The site on this target, a DUF1330 domain-containing protein from Gordonia sp., poses a problem of mixed chemistry. Its strands offer mostly hydrophobic side chains alongside polar backbone groups, while the neighbouring helices set leucines among a glutamine, an aspartate and arginines. A binder has to cover the nonpolar surface without stranding those polar groups away from water or a partner.

Target sequence: MELCCLIWATQGNAEGATEYEDEVLALLPDYGGEVVARAIGPGLDDMPHETQFLRLPDQQSLDAYLGDPRRLELNDQREELIERTIVYPVRVTGHR

The starting binder is a nanobody (VHH) of 112 residues: EVQLVESGGGLVQAGGSLRLSCVASGIIISNLWMAWYRQPPGNERDWVATIFGGSTDYADSVKGRFTVSRDNAKNTLYLQMNSLEPEDTATYYCWDYSNPIWGQGTLVTVSS

Folding the sequences together gives this model.
């Protein structure tokens, strides 16, 4: 299954938000997941700071990833660094 | 703070119906990718249904009996459960994939 994740950093925290995302994305391989693509931009008002395309084997793997205690330990940091997230299912293609 | 509060559970006889509600606060849930899960007594949490925009999907065990819907004006997700079976006995949870926080759930008990 393939996901799109849109991430808005809190004001002044773009670098910290990227570092937080580095940590949580590093957990994906433990669940058979991978980062298909990751775009990091300037994070203007209505535009997300990061756009990520992720792939995981199935729903159970996604659920386990989201419930990983190492992610949960980072919740205070997430609250400080991340203003908003949107996650939704997609189909990733190789178009230009 | 984002909160999801489930309600509408109870005791019902097999063949009966219930409608569960999930009231969201701290976020606007219109168009979000959301789900219902259930945890039968002594078992792991199982996926029941998803909704994303106008699209819905269901576990095979509930297709044709359960319907997920959303009322944007009330910021509320619903699960209509029809033709209930004893195997549907569980604590039911709503889930927001964008804000992965579990609520307390609502208990549904289906008697034979």
């Amino acid at each position: 299954m393939e996901l799109c994740c849109l991430i808005w950093a809190t004001q002044g925290n773009a670098e910290g938000a990227t570092e937080y995302e580095d940590e949580v994305l590093a957990l994906l391989p433990d669940y058979g997941g991978e980062v298909v693509a990751r775009a990091i931009g300037p994070g203007l008002d209505d535009m997300p700071h990061e756009t990520q395309f992720l792939r995981l084997p199935d729903q159970q793997s996604l659920d386990a990833y989201l419930g990983d205690p190492r992610r949960l330990e980072l919740n205070d940091q997430r609250e400080e660094l991340i203003e908003r997230t949107i996650v939704y299912p997609v189909r990733v293609t190789g178009h230009r | 703070e984002v909160q999801l509060v489930e309600s509408g559970g109870g005791l019902v006889q097999a063949g009966g119906s219930l409608r569960l509600s999930c009231v969201a606060s701290g976020i606007i849930i219109s168009n979000l990718w959301m789900a219902w899960y259930r945890q039968p007594p002594g078992n792991e949490r199982d996926w029941v249904a998803t909704i994303f925009g106008g699209s819905t999907d269901y576990a095979d065990s509930v297709k044709g009996r359960f319907t997920v819907s959303r009322d944007n004006a009330k910021n509320t997700l619903y699960l209509q459960m029809n033709s209930l079976e004893p195997e549907d006995t569980a604590t039911y949870y709503c889930w927001d994939y964008s804000n992965p926080i579990w609520g307390q759930g609502t208990l549904v008990t289906v008697s034979s």

All structures and binding outcomes described here are computed, and none has been measured. Residues are numbered sequentially along each chain, not by an antibody scheme.

In the starting complex, the binder's W33 in CDR1 lies against target M1, L3, L62, V87, Y88 and P89, and F52 in CDR2 also meets Y88 and P89. Framework Y37 hydrogen-bonds to target D63. In CDR3, Y97 hydrogen-bonds to target Q59 and touches L62, S98 hydrogen-bonds to the backbone of target V87, and P100 rests on target L66. Each variant is made from and compared with the reference, the best design so far, which at first is the starting design.

## Variant 1: F52L

F52L replaces the CDR2 ring that touches target Y88 and P89 with a smaller aliphatic side chain. One would expect this variant to bind about as tightly as the reference, and it is not carried forward. L52 keeps P89 but loses Y88, which suggests that the Y88 contact is dispensable in this background.

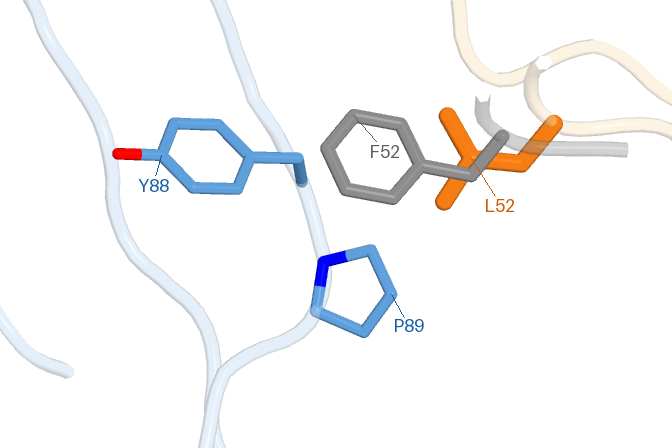
F52L beside target Y88 and P89, with the old side chain in gray, the new one in orange and target residues in blue. In every panel, a dashed line is a polar contact in that particular model; the discussion ignores those that don't recur across predictions.

## Variant 2: W33V

W33V puts a small branched residue in place of the CDR1 indole that spans target M1, L3, L62, V87, Y88 and P89. In predicted binding, this makes the binder far inferior to the reference. The model finds no reliable placement for it, probably because valine is too short to cover so broad a hydrophobic patch.

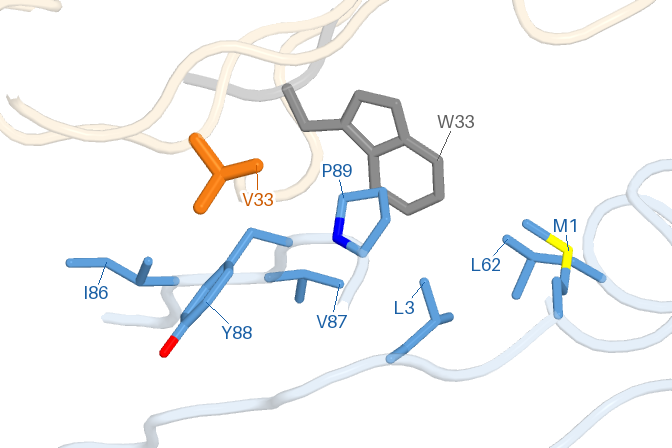
W33V with target M1, L3, L62, I86, V87, Y88 and P89.

## Variant 3: S98V

S98V exchanges the CDR3 serine that hydrogen-bonds to the backbone of target V87 for valine. Given this substitution, the model expects greatly diminished binding. No dependable complex emerges. Valine has no hydroxyl, and its branching may also crowd the target strand.

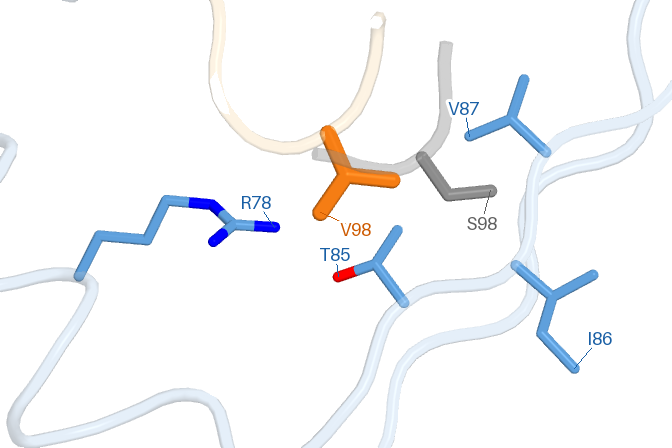
S98V with target R78, T85, I86 and V87.

## Variant 4: S98D

S98D replaces the same serine, the partner of the target's V87 backbone, with aspartate. One would expect this variant to bind more weakly than the reference. Its position on the target is uncertain, but polarity alone appears insufficient. A carboxylate cannot donate a hydrogen bond as serine can, and it is costly to remove from water.

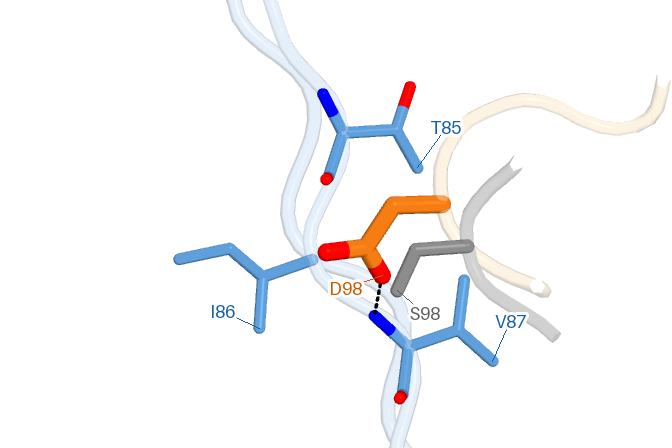
S98D with target T85, I86 and V87.

## Variant 5: W33Y

W33Y sets a phenol where the indole covers target M1, L3, L62 and V87 through P89. In predicted binding, this leaves the binder on par with the reference, which stays as it is.

Y33 retains target L3, V87, Y88 and P89 but loses M1 and L62. Elsewhere, binder W47 gains contact with target Q59, and binder Y97 with target L66 and V87. The ring seems to preserve the core of the patch, and the added contacts may offset the rest.

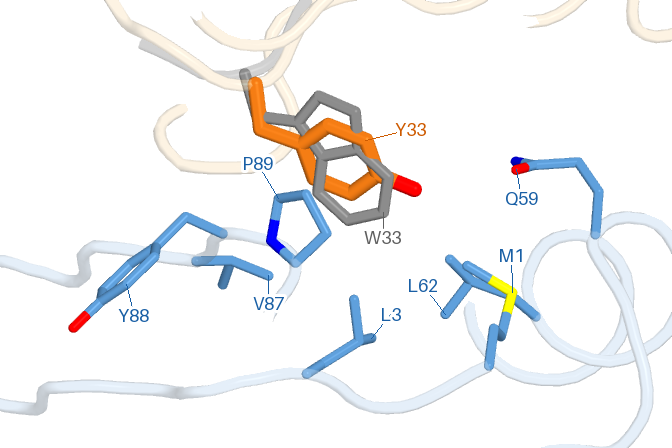
W33Y with target M1, L3, Q59, L62, V87, Y88 and P89.

## Variant 6: N31R

N31R introduces a long, positively charged side chain at a CDR1 position that has no persistent contact with the target. Given N31R, the model expects improved binding, and the variant becomes the reference.

R31 makes no lasting contact either. Binder W47 now meets target Q59, while binder Y97 trades target L62 for L66 and V87. Long-range attraction to this acidic target is possible, but the contacts do not explain the gain, since much the same additions accompany W33Y.

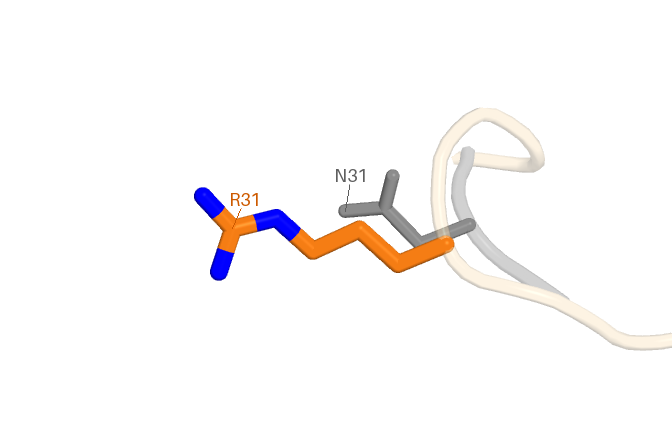
N31R, with no target residue close enough to be drawn.

## Variant 7: G54S

G54S adds a small polar side chain to a CDR2 glycine that does not consistently touch the target. One would expect this variant to bind more tightly than the reference, and G54S is carried forward with N31R.

S54 also stays out of steady contact, but the backbone of binder S98 gains a hydrogen bond to target T85. Serine may restrict CDR2 to a useful conformation, although any link to that bond in CDR3 would be indirect.

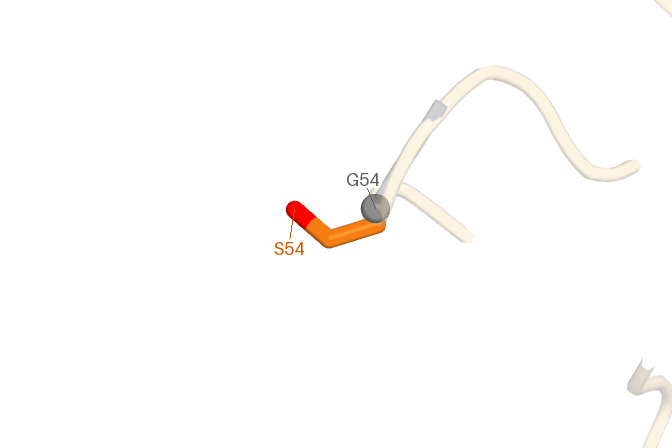
G54S, with no target residue near enough to be shown.

## Variant 8: W33M

W33M offers a flexible thioether to the patch that the indole occupies, target M1, L3, L62 and V87 through P89. In predicted binding, it makes the binder far inferior to the reference.

M33 reaches only target L3, Y88 and P89. Binder Y97 regains target L62, and the bond from binder S98 to target T85 disappears. Hydrophobicity apparently cannot stand in for a broad, rigid ring.

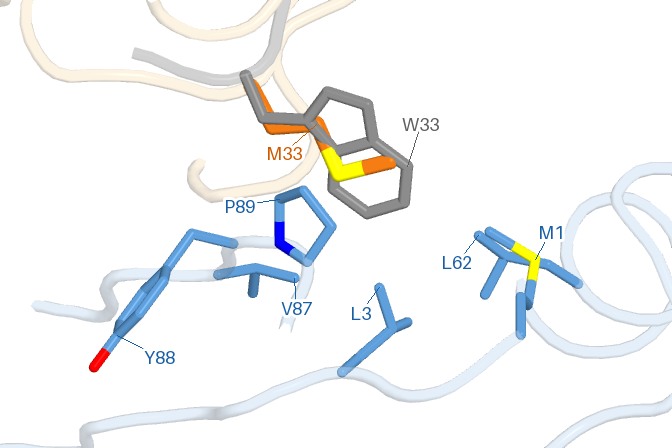
W33M with target M1, L3, L62, V87, Y88 and P89.

## Variant 9: F52Y

F52Y adds a hydroxyl to the ring that rests against target Y88 and P89. With this substitution, the model expects sharply diminished binding.

Y52 keeps both partners, while binder S98 loses its bond to target T85. The local contacts do not account for so large a drop. The hydroxyl may be poorly accommodated, nudging the binder out of its preferred seating.

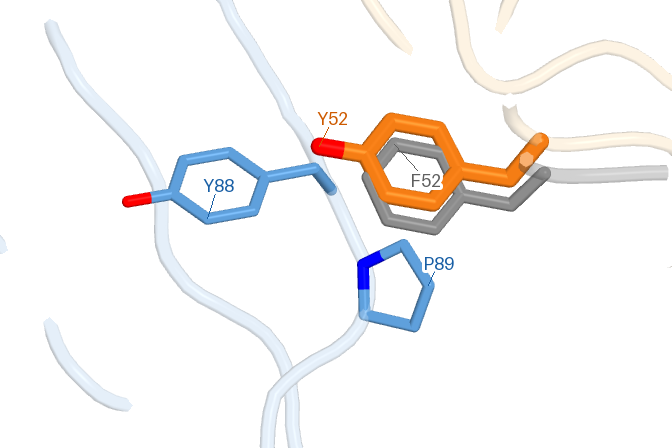
F52Y with target Y88 and P89.

## Variant 10: S98L

S98L enlarges a serine that, in this reference, touches target I86, bonds to the V87 backbone and uses its own backbone to bond to T85. One would expect the variant to bind far more weakly than the reference. The model cannot place it with confidence. Together with valine and aspartate, leucine suggests that this position needs a small, neutral hydrogen-bonding group.

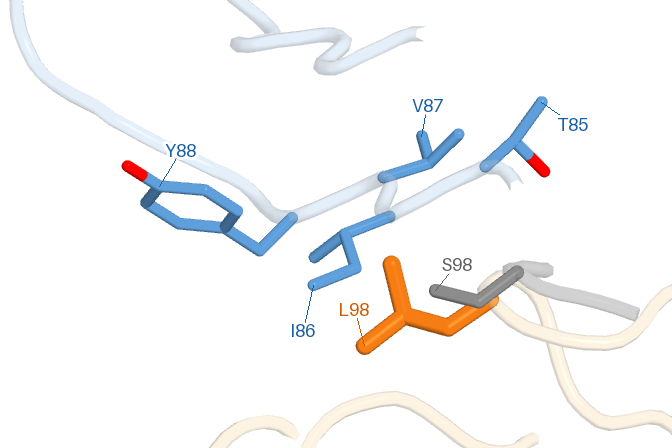
S98L laid onto the earlier design's pose, with target T85, I86, V87 and Y88.

## Variant 11: F52L

F52L again replaces the ring that meets target Y88 and P89, now in the presence of N31R and G54S. In predicted binding, it makes the binder far inferior to the reference.

L52 again touches only P89. Binder W95 gains target L66, binder W47 loses target Q59, and binder Y97 trades target V87 for L62. The backbone of binder S98 bonds to target R78 instead of T85. A substitution that is neutral in the starting design is thus costly here, perhaps because the present arrangement depends more on support from the ring.

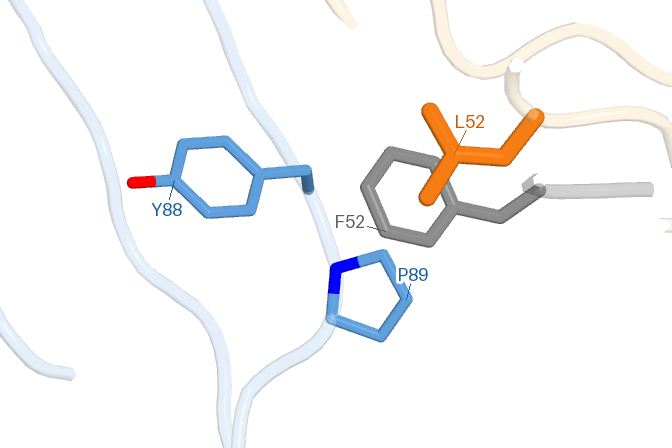
F52L with target Y88 and P89.

## Variant 12: Y97L

Y97L removes the CDR3 phenol that hydrogen-bonds to target Q59 and lies against L66 and V87. Given leucine here, the model expects greatly diminished binding. It settles on no convincing complex. Tyrosine probably suits this boundary between polar and nonpolar surface because it combines a long ring with a hydroxyl, and leucine has neither.

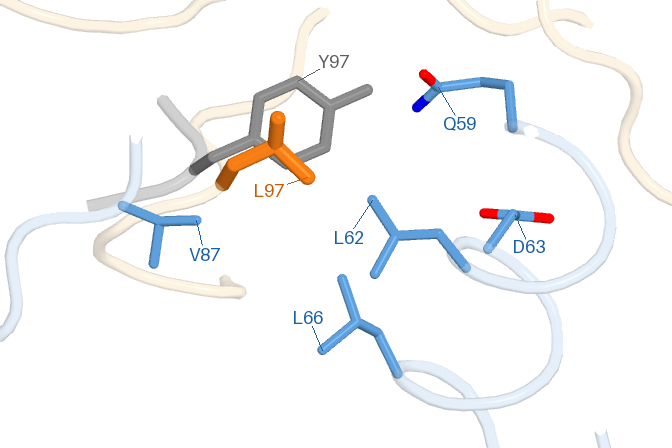
Y97L with target Q59, L62, D63, L66 and V87.

## Variant 13: W33F

W33F substitutes a phenyl ring for the indole over target M1, L3, L62 and V87 through P89. One would expect this variant to bind more weakly than the reference.

F33 keeps target L3, Y88 and P89, and binder Y97 picks up target L62. Methionine has the same partners yet fares worse, so a flat ring may better preserve the surrounding geometry. Consistent with that, the bond from binder S98 to target T85 survives here.

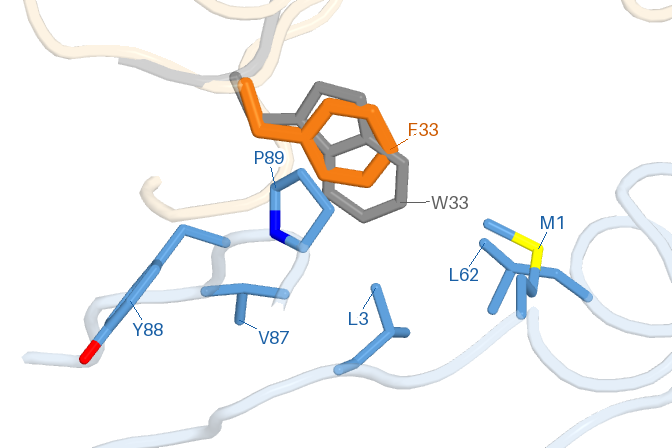
W33F with target M1, L3, L62, V87, Y88 and P89.

## Variant 14: W33G

W33G removes the side chain that contacts target M1, L3, L62 and V87 through P89. In predicted binding, this leaves the binder far inferior to the reference. No trustworthy placement is found, presumably because glycine leaves the patch uncovered and may also loosen CDR1.

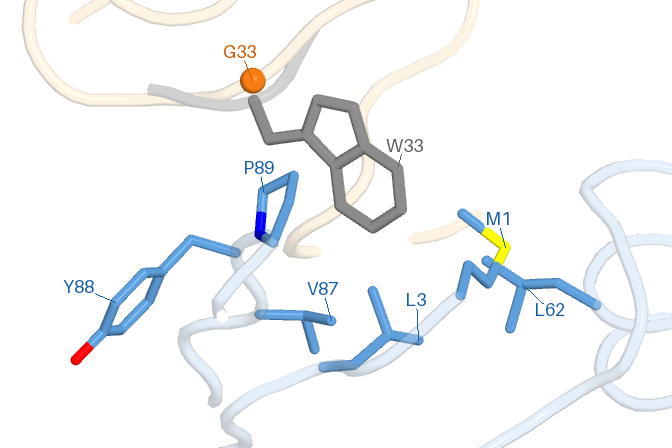
W33G with target M1, L3, L62, V87, Y88 and P89.

## Variant 15: Y97V

Y97V shortens the residue that bonds to target Q59 and touches L66 and V87. Given Y97V, the model expects diminished binding.

The binder shifts on the target, and V97 retains only V87. Binder W33 now touches and hydrogen-bonds to target Q59, and binder Y37 moves its hydrogen bond from target D63 to the Q59 backbone. Binder S98 loses target T85 and I86. This alternative seating may partly compensate for the missing phenol, which could explain why valine costs less than leucine.

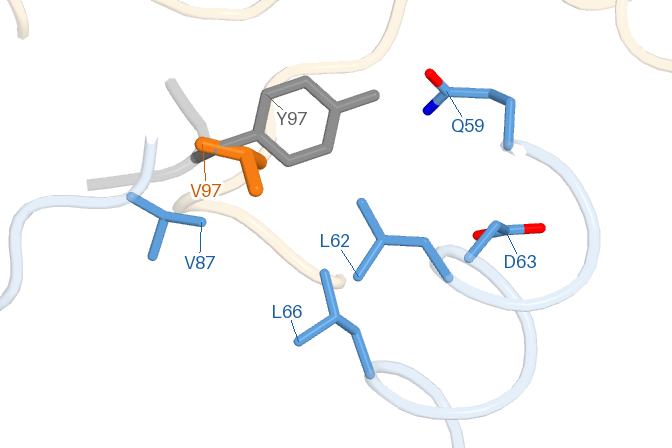
Y97V with target Q59, L62, D63, L66 and V87.

## Variant 16: F52I

F52I puts a β-branched side chain in place of the ring beside target Y88 and P89. One would expect this variant to bind far more weakly than the reference.

I52 touches only P89. Binder W95 gains target L66, and binder Y97 leaves target V87, meeting L62 and hydrogen-bonding to D63. Binder S98 loses target T85 and I86. As with leucine in this background, new helix contacts seem a poor exchange for those lost along the strand.

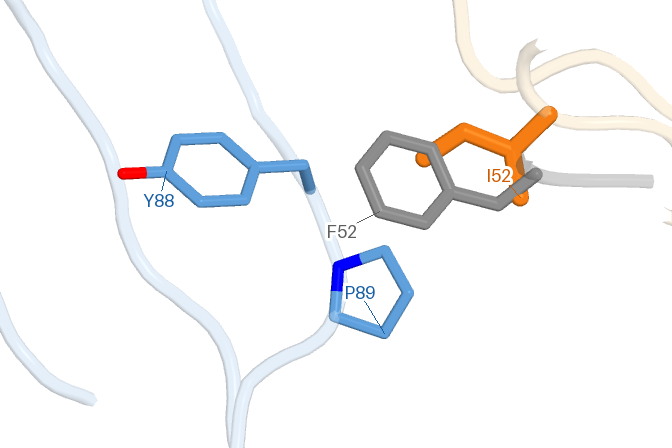
F52I with target Y88 and P89.

## Variant 17: P100R

P100R replaces a CDR3 proline, which in this reference rests against target R78, with arginine. In predicted binding, it makes the binder superior to the reference, and it is carried forward.

R100 still lies against target R78, with its positive charge close to both R71 and R78, and binder Y97 loses target V87. These contacts do not readily explain the gain, since like charges should repel. Arginines can stack, however, and releasing the proline's backbone constraint or adding positive charge toward an acidic protein might outweigh the local repulsion.

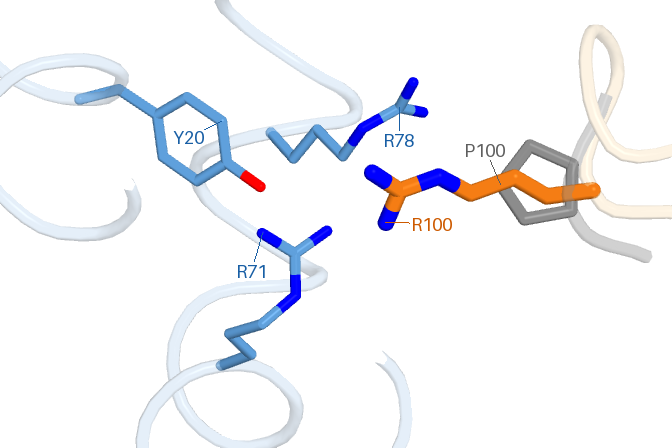
P100R with target Y20, R71 and R78.

## The resulting design and what the target favors

The best design overall carries N31R, G54S and P100R: EVQLVESGGGLVQAGGSLRLSCVASGIIISRLWMAWYRQPPGNERDWVATIFGSSTDYADSVKGRFTVSRDNAKNTLYLQMNSLEPEDTATYYCWDYSNRIWGQGTLVTVSS

It is predicted to bind far better than the starting design, although confidence in its modelled interface is only moderate.

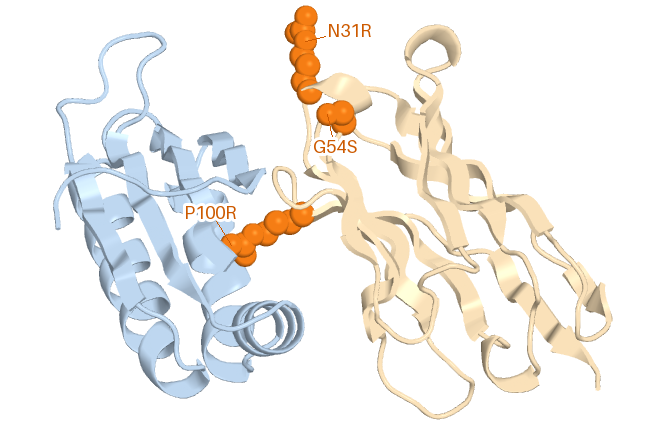
The whole final complex, with the target in pale blue, the binder in pale orange and the side chains that differ from the start as orange spheres.

The predictions favor an interface carried by binder positions 33, 52, 97 and 98, with framework Y37 bonding to target Q59 and D63 and framework W47 touching Q59. Position 33 wants a broad aromatic over the hydrophobic patch. Tryptophan reaches the most of it, tyrosine is comparable in the starting background, phenylalanine falls short in the later one, and methionine, valine and glycine fall far short. Position 52 favors phenylalanine against target Y88 and P89. Once N31R and G54S are present, leucine, isoleucine and even tyrosine are best avoided, so tolerance seen in one background needs rechecking in another.

In CDR3, the predictions favor tyrosine at 97, linking target Q59 and L66, over shorter aliphatic residues. At 98 they favor serine against the target's V87 backbone, and disfavor both hydrophobic bulk and a carboxylate.

The predicted gains come from around this core, with arginine at 31, serine at 54 and arginine at 100. Their mechanisms are uncertain, and no other substitution has been tried at those positions. The predictions therefore favor keeping the aromatic core and S98 intact while varying the loop positions at its rim.